The binder covers a surface built largely of loops, where aromatic and aliphatic side chains lie among acidic ones and the edges of helices and strands come into reach. The surface belongs to a DUF1877 domain-containing protein from Bacteroidota, and the binder is a nanobody.

Target sequence: MGMVGNYLRVSKSDLEEYLADSSKLEDRVYNEETDSDDNLVYIDKSWEGIFFLLTGTGIGNSVKATAPLRWILIAPQEIDPDQDLGYGPACYTSIEQTKEIHNALNKITLDELKNRYNSEAMMELSVYPEIWNDLDALEYLLDNYIVLKEFYEKAALENQAVIIFLN

Starting nanobody: EVKLVESGGGLVQPGGSLRLSCAASGSLRSLLFVGWYRQTPGKQRDLVADIWGNGRTNYGDSVKGRFTISRDNTKNTVYLQMNSLKPEDTAVYYCYGITLVGKIYWGQGTQVTVSS

Folding the sequences together gives this model.
């Protein structure tokens, strides 16, 4: 099946709670009320495509991606390296790192991202989920990018950290 | 912490087959993908194949159609089946994996030699 990108914005106190007991993060993101949790957003399978537009590369060459934009997917800290939330442990960005991401996103126009789209390069790099020859792929990617950009704006304004996981 | 250990290398004649194993000491599921690189002396490591948590696979052009990567989560192991081996496949084969935080784990490598 597919791998879905999940982004959760949390207060500092909630982050500290999850670092102390990761089972509480699992309870938070796997319960019957997640659909009503305004702090949790999904970007479907768009996560590597967005990473490519922002950094110019895929996960396999992520050492070439620079912070803060690298942190949109490859964040520098784990919640619990032994926890599996679907496709591995969650990673997170601190409140300050989240603000750095937000500020970097504000410097990039939507037109600039459109110009970075390169279906041939993305297919050659096997950027997940390899739909980049489809007519609607760019629109799909940009629609999810807008959701994510607005998410980071809210997180930055509310002094929140961001937890990222794939399921 | 994940530790990757390769096995299955050796000497084989051209046209032969070998099966490499990469056993993980931690949970294989903590890695976004696991794969194989190979290196000949004095050269950079080249991608051979990788396999993702959802079963998606990628292959280097020089091995496509001849090599097959697979994973067994119950045995915490990734396999590389190498068929129709050529002298050009001679290299040290390294297992590697990467996490969502960008942490990369490398095995110690296993020698594959294809020679008559």
């Amino acid at each position: 099946m597919g791998m879905v990108g999940n982004y959760l914005r949390v207060s500092k106190s909630d982050l500290e709670e999850y670092l102390a007991d990761s089972s509480k993060l699992e309870d938070r993101v796997y319960n019957e009320e997640t659909d009503s949790d305004d702090n949790l957003v999904y970007i479907d399978k768009s996560w590597e495509g967005i990473f490519f537009l922002l950094t110019g590369t895929g996960i396999g060459n992520s050492v070439k991606a620079t912070a803060p934009l690298r942190w949109i997917l490859i964040a520098p800290q784990e919640i619990d390296p032994d926890q599996d939330l679907g496709y591995g442990p969650a990673c997170y960005t601190s409140i300050e790192q989240t603000k750095e991401i937000h500020n970097a996103l504000n410097k990039i126009t939507l037109d600039e991202l459109k110009n970075r789209y390169n279906s041939e390069a993305m297919m050659e790099l096997s950027v997940y989920p390899e739909i980049w020859n489809d007519l609607d792929a760019l629109e799909y990617l940009l629609d999810n990018y807008i959701v994510l950009k607005e998410f980071y704006e809210k997180a930055a304004l509310e002094n929140q950290a961001v937890i990222i996981f794939l399921n | 912490e994940v530790k990757l250990v390769e096995s299955g290398g050796g000497l084989v004649q051209p046209g032969g087959s070998l099966r490499l194993s990469c056993a993980a000491s931690g949970s294989l599921r903590s890695l976004l993908f696991v794969g194989w690189y190979r290196q000949t002396p004095g050269k950079q490591r080249d991608l051979v194949a990788d396999i993702w948590g959802n079963g998606r696979t990628n292959y280097g052009d020089s091995v496509k159609g001849r090599f097959t990567i697979s994973r067994d989560n119950t045995k915490n192991t990734v396999y590389l089946q190498m068929n129709s081996l050529k002298p050009e496949d001679t290299a040290v084969y390294y297992c590697y994996g990467i996490t969502l935080v960008g942490k990369i784990y490398w095995g110690q490598g296993t020698q594959v030699t294809v020679s008559s």

Residues are numbered sequentially along each chain, not by an antibody scheme. All structures and binding outcomes are predictions from modelled interfaces, not measurements. Each candidate is built on and compared with the incumbent, the best design so far, and changes always refer to the binder.

## Candidate 1

F33L + L100Y is predicted to bind far more weakly, and no reliable complex emerges. In the starting design, F33 of CDR1 grazes target I59 and G60, while L100 of CDR3 rests against target L73, C91 and I164. Tyrosine may be too bulky or polar for that hydrophobic site, though either change could be responsible.

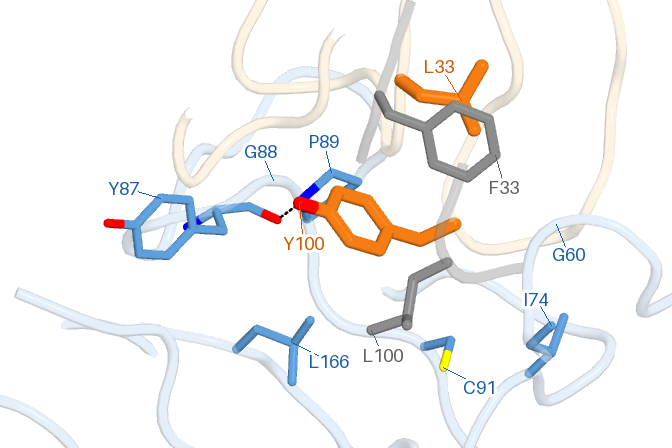
F33L + L100Y near target G60, P89 and C91, with old side chains gray, new ones orange and target residues blue. Dashes in these pictures mark polar contacts in a single prediction; the text counts only contacts that most of the models share.

## Candidate 2

N54D + I98L is expected to enhance affinity and becomes the incumbent. In CDR2, N54 hydrogen-bonds to the backbone of target M1 and lies against target M3 and Y87. Aspartate gives up that bond but adds contact with target G2 and Y128, hydrogen-bonding to the latter; a carboxylate is a good acceptor for a tyrosine hydroxyl. In CDR3, L98 meets target I59 more fully than isoleucine does. Both changes may contribute.

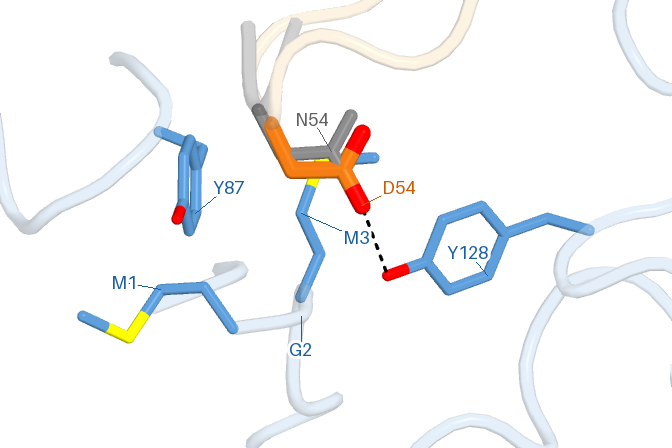
N54D among target M1, G2, M3, Y87 and Y128.

## Candidate 3

With V101H + G102K, predicted binding is much weaker, and the model cannot place the binder with confidence. The incumbent's V101 fits against target Q77, E78 and C91, and G102 skims target R70 and I74. Larger polar residues could crowd this stretch of CDR3, and lysine also removes glycine's backbone freedom.

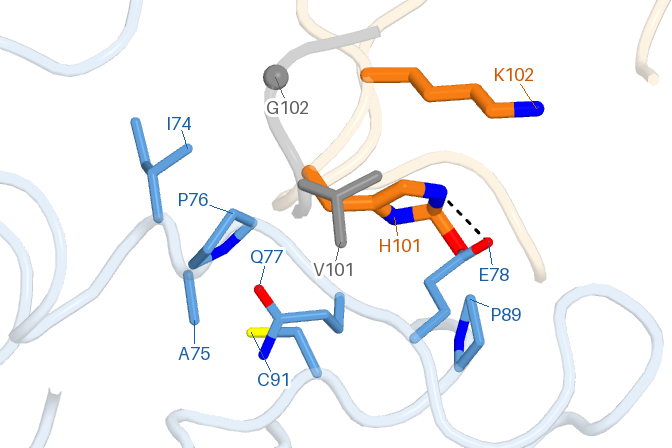
V101H + G102K beside target I74, Q77, E78 and C91.

## Candidate 4

D54N + T99S is expected to reduce affinity. Asparagine keeps target M3 and Y87 but loses G2 and Y128, hydrogen bond included. Serine drops T99's faint contact with target I74, and binder R29 and R56 lose hydrogen bonds to the target backbone. This reversal supports a role for aspartate without isolating it.

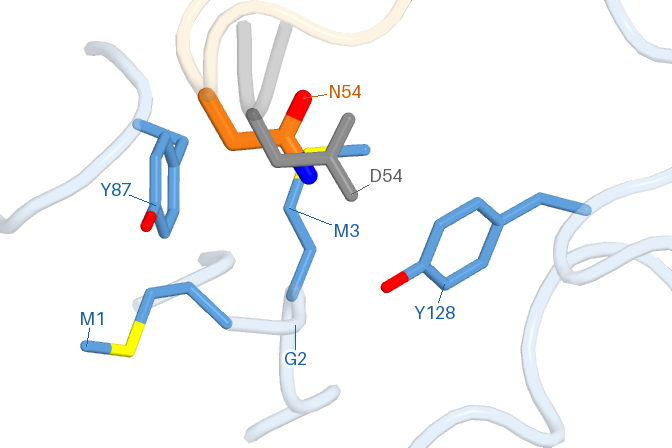
D54N near target G2, M3, Y87 and Y128.

## Candidate 5

G53F + I104F is predicted to bind far more weakly, with no dependable binding geometry. G53 in CDR2 lies just within reach of target M3 and Y87, and I104 in CDR3 only brushes target V63. Light contact need not mean spare room, and either ring might clash or distort its loop.

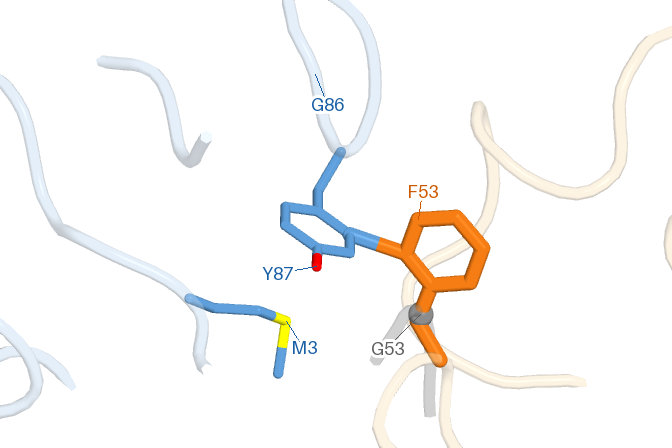
G53F beside target M3, G86 and Y87.

## Candidate 6

For G53P + R56K, the prediction is weaker binding. Proline gains contact with target Y87. Lysine keeps target Y128 and trades arginine's contacts with target P129 for a hydrogen bond to the S126 backbone and a salt bridge with E130. These gains do not explain the decline; proline's rigidity may strain CDR2.

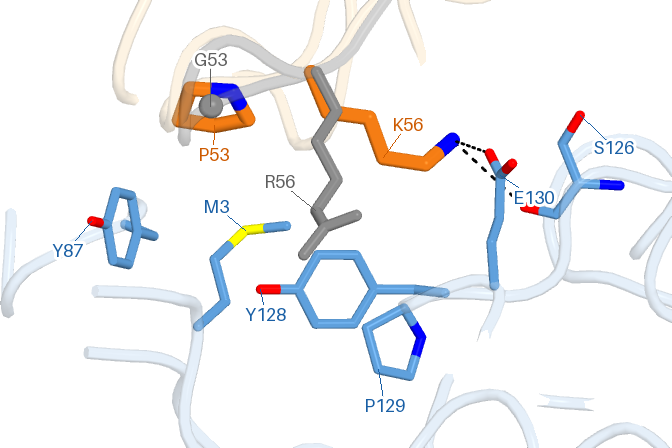
G53P + R56K near target Y87, S126, Y128, P129 and E130.

## Candidate 7

S30R + R56A is predicted to bind more tightly and is carried forward. In CDR1, serine only skims target G88 and P89, whereas arginine reaches across target P89 and D82 and hydrogen-bonds to the D82 backbone. A long, positive side chain plausibly suits this acidic loop. Alanine gives up R56's contacts with target Y128 and P129, which therefore seem dispensable here.

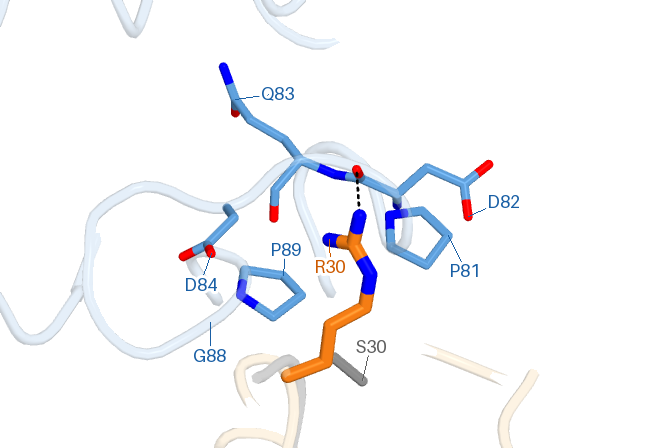
S30R beside target P81, D82, D84 and P89.

## Candidate 8

R30I + L98K is expected to reduce affinity sharply. Isoleucine still touches target D82 and P89 but cannot make arginine's hydrogen bond. Lysine replaces leucine's nonpolar contact with target I59 by hydrogen bonds to that residue's backbone and to target S62. These may not repay the cost of taking a charge out of water.

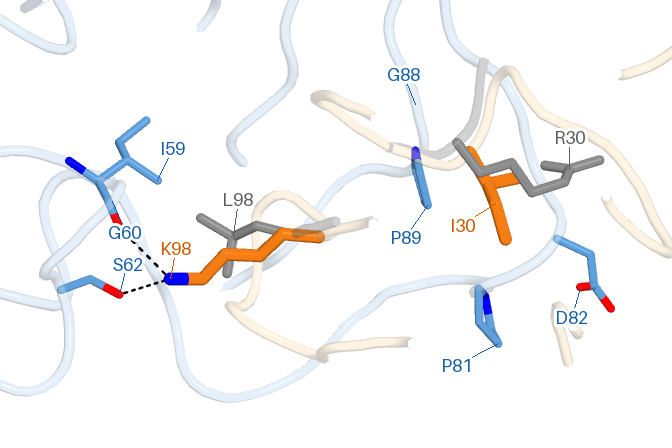
R30I + L98K near target I59, S62, D82 and P89.

## Candidate 9

R30I + G53A is also predicted to bind much more weakly. I30 keeps only target P89, losing D82 and its hydrogen bond, while A53 adds contact with target Y87. The recurring loss with isoleucine suggests that arginine matters, although even a methyl group may be unwelcome at position 53.

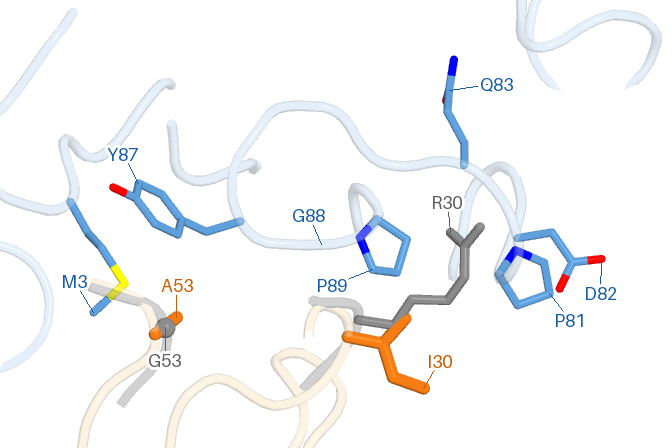
R30I + G53A near target D82, Y87 and P89.

## Candidate 10

G53S + D54A brings a large expected reduction in affinity. Serine gains target Y87, but alanine loses target G2 and Y128, and binder L32 and L100 part from target L166 and I164, respectively. Removing the aspartate's hydrogen bond may loosen the fit beyond CDR2, and replacing the glycine could do the same.

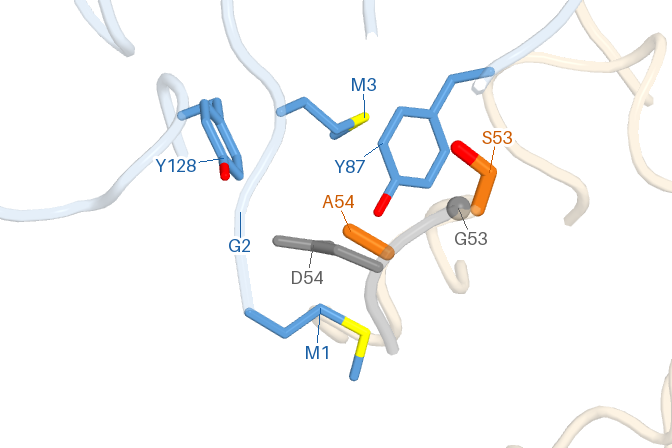
G53S + D54A among target G2, M3, Y87 and Y128.

## Candidate 11

D54E + L98D is predicted to bind far more weakly, leaving the binder's position uncertain. Glutamate keeps the charge, but its extra methylene may misplace the group that bonds to target Y128. Aspartate at 98 would put a charge where leucine meets hydrophobic target I59.

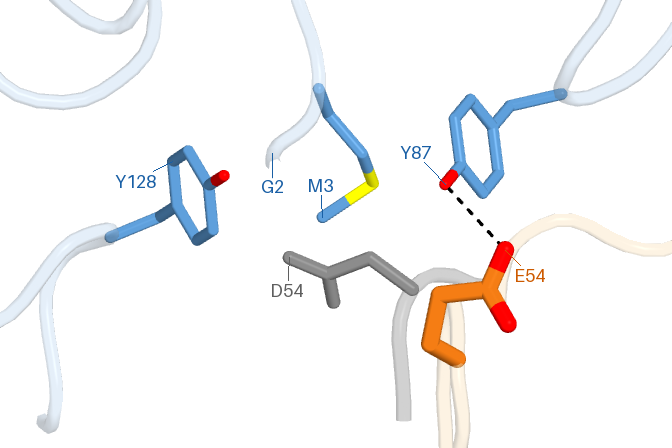
D54E near target G2, M3, Y87 and Y128.

## Candidate 12

With D54W + I104T, expected affinity falls steeply and no convincing complex forms. I104 has no lasting target contact to lose, so suspicion falls on tryptophan, probably too large for aspartate's niche among target G2, M3, Y87 and Y128.

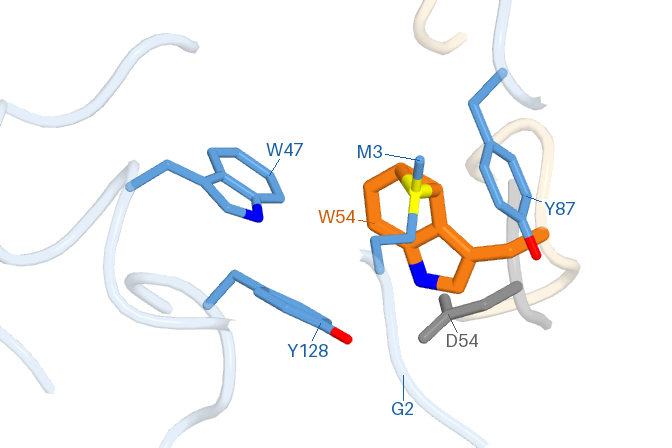
D54W near target M3, W47, Y87 and Y128.

## Candidate 13

F33G + D54T is predicted to bind much more weakly, again without a trustworthy arrangement. Glycine removes a ring that lies near target I59 and G60 and may support the binder's own loops. Threonine, branched and neutral, is probably a poor substitute for the carboxylate facing target Y128.

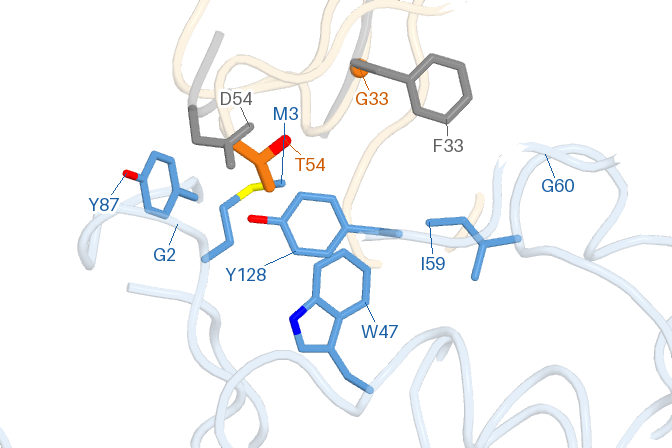
F33G + D54T, laid onto the incumbent's pose, near target I59, G60, Y87 and Y128.

## Candidate 14

W52L + I104E is predicted to bind far more tightly and takes over as incumbent. In CDR2, leucine keeps tryptophan's contacts with target M3, W47 and Y128 but releases I59. E104 reaches target V63, where isoleucine has no steady contact.

The surroundings also shift: binder L32 gains target I59, F33 settles on target G60, and A56 meets target Y128. Meanwhile binder L98 loses target I59, L32 loses target L166, and R29 loses a backbone bond to target G88. The smaller leucine may allow closer seating, but its effect cannot be separated from glutamate's.

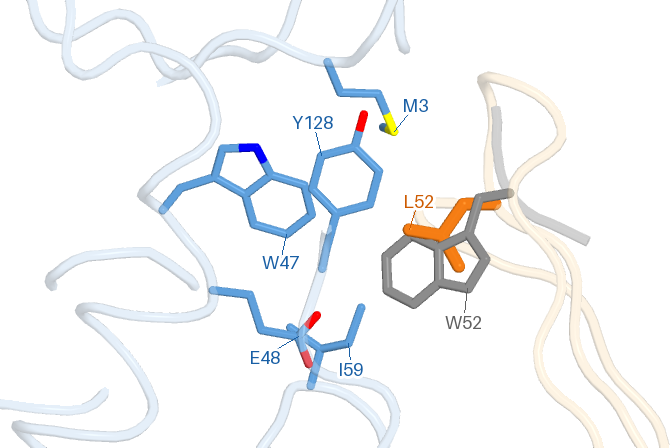
W52L among target M3, W47, I59 and Y128.

## Candidate 15

D54F + N58Y is expected to reduce affinity greatly. Phenylalanine touches target M1, G2 and Y87 but loses M3 and Y128. In CDR2, Y58 stays against target S126 without asparagine's hydrogen bond. A new bond from binder Y37 to the backbone of target G60 apparently cannot offset the two lost ones.

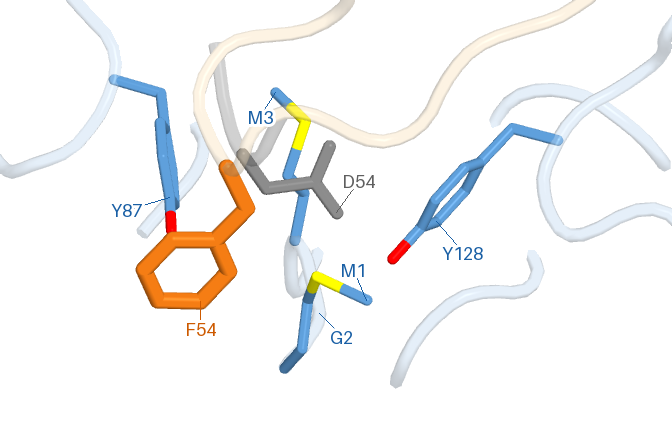
D54F near target M1, G2, Y87 and Y128.

## Candidate 16

Weaker binding is predicted for D54A + N58I. Alanine keeps only target M3 and Y87, and isoleucine touches target S126 without bonding to it. Binder R29 regains its backbone bond to target G88 and L32 meets target W47, but losing the hydrogen bonds to Y128 and S126 seems to weigh more.

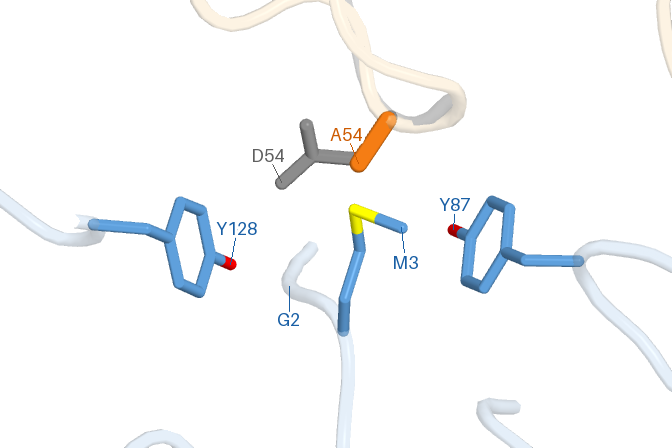
D54A among target G2, M3, Y87 and Y128.

## The resulting design

Candidate 14 is the best overall, carrying S30R + W52L + N54D + R56A + I98L + I104E. Its modelled interface is confident, and it is predicted to bind far more tightly than the starting design.

Final nanobody: EVKLVESGGGLVQPGGSLRLSCAASGSLRRLLFVGWYRQTPGKQRDLVADILGDGATNYGDSVKGRFTISRDNTKNTVYLQMNSLKPEDTAVYYCYGLTLVGKEYWGQGTQVTVSS

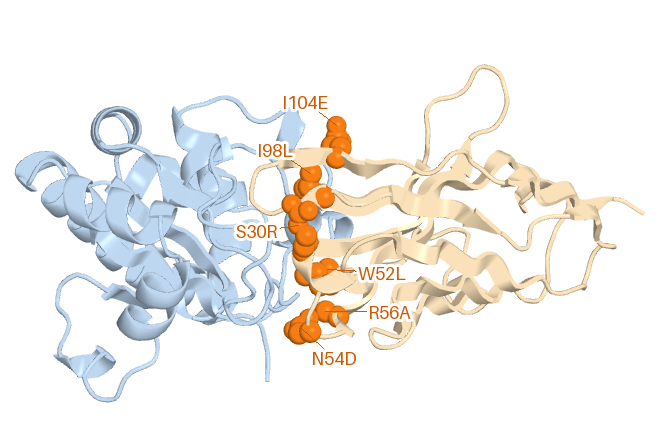
The final complex, with the target pale blue, the binder pale orange and side chains that differ from the start as orange spheres.

## What this target wants

In CDR1, the predictions favor arginines facing the acidic loop. In the final model, R29 forms a salt bridge with target D84 and bonds to the G86 backbone, while R30 bonds to the backbone of target P81. Hydrophobic L32 and F33 cover target I59.

In CDR2, they favor leucine at 52 against target M3, W47 and Y128, glycine at 53, aspartate at 54 bonding to target Y128, and asparagine at 58 bonding to target S126. Alanine suffices at 56.

In CDR3, they favor compact aliphatic side chains, with L100 on target L73 and C91 and V101 along target P76 to E78. Leucine at 98 and glutamate at 104, beside target V63, complete the preferred set.

The predictions disfavor replacing G53, D54 or N58, isoleucine at 30, a smaller residue at 33, charge at 98, and added bulk at 100 to 102. Because every change is tested with a partner, these preferences remain inferences, best supported at 53 and 54, where varied replacements all accompany weaker predicted binding.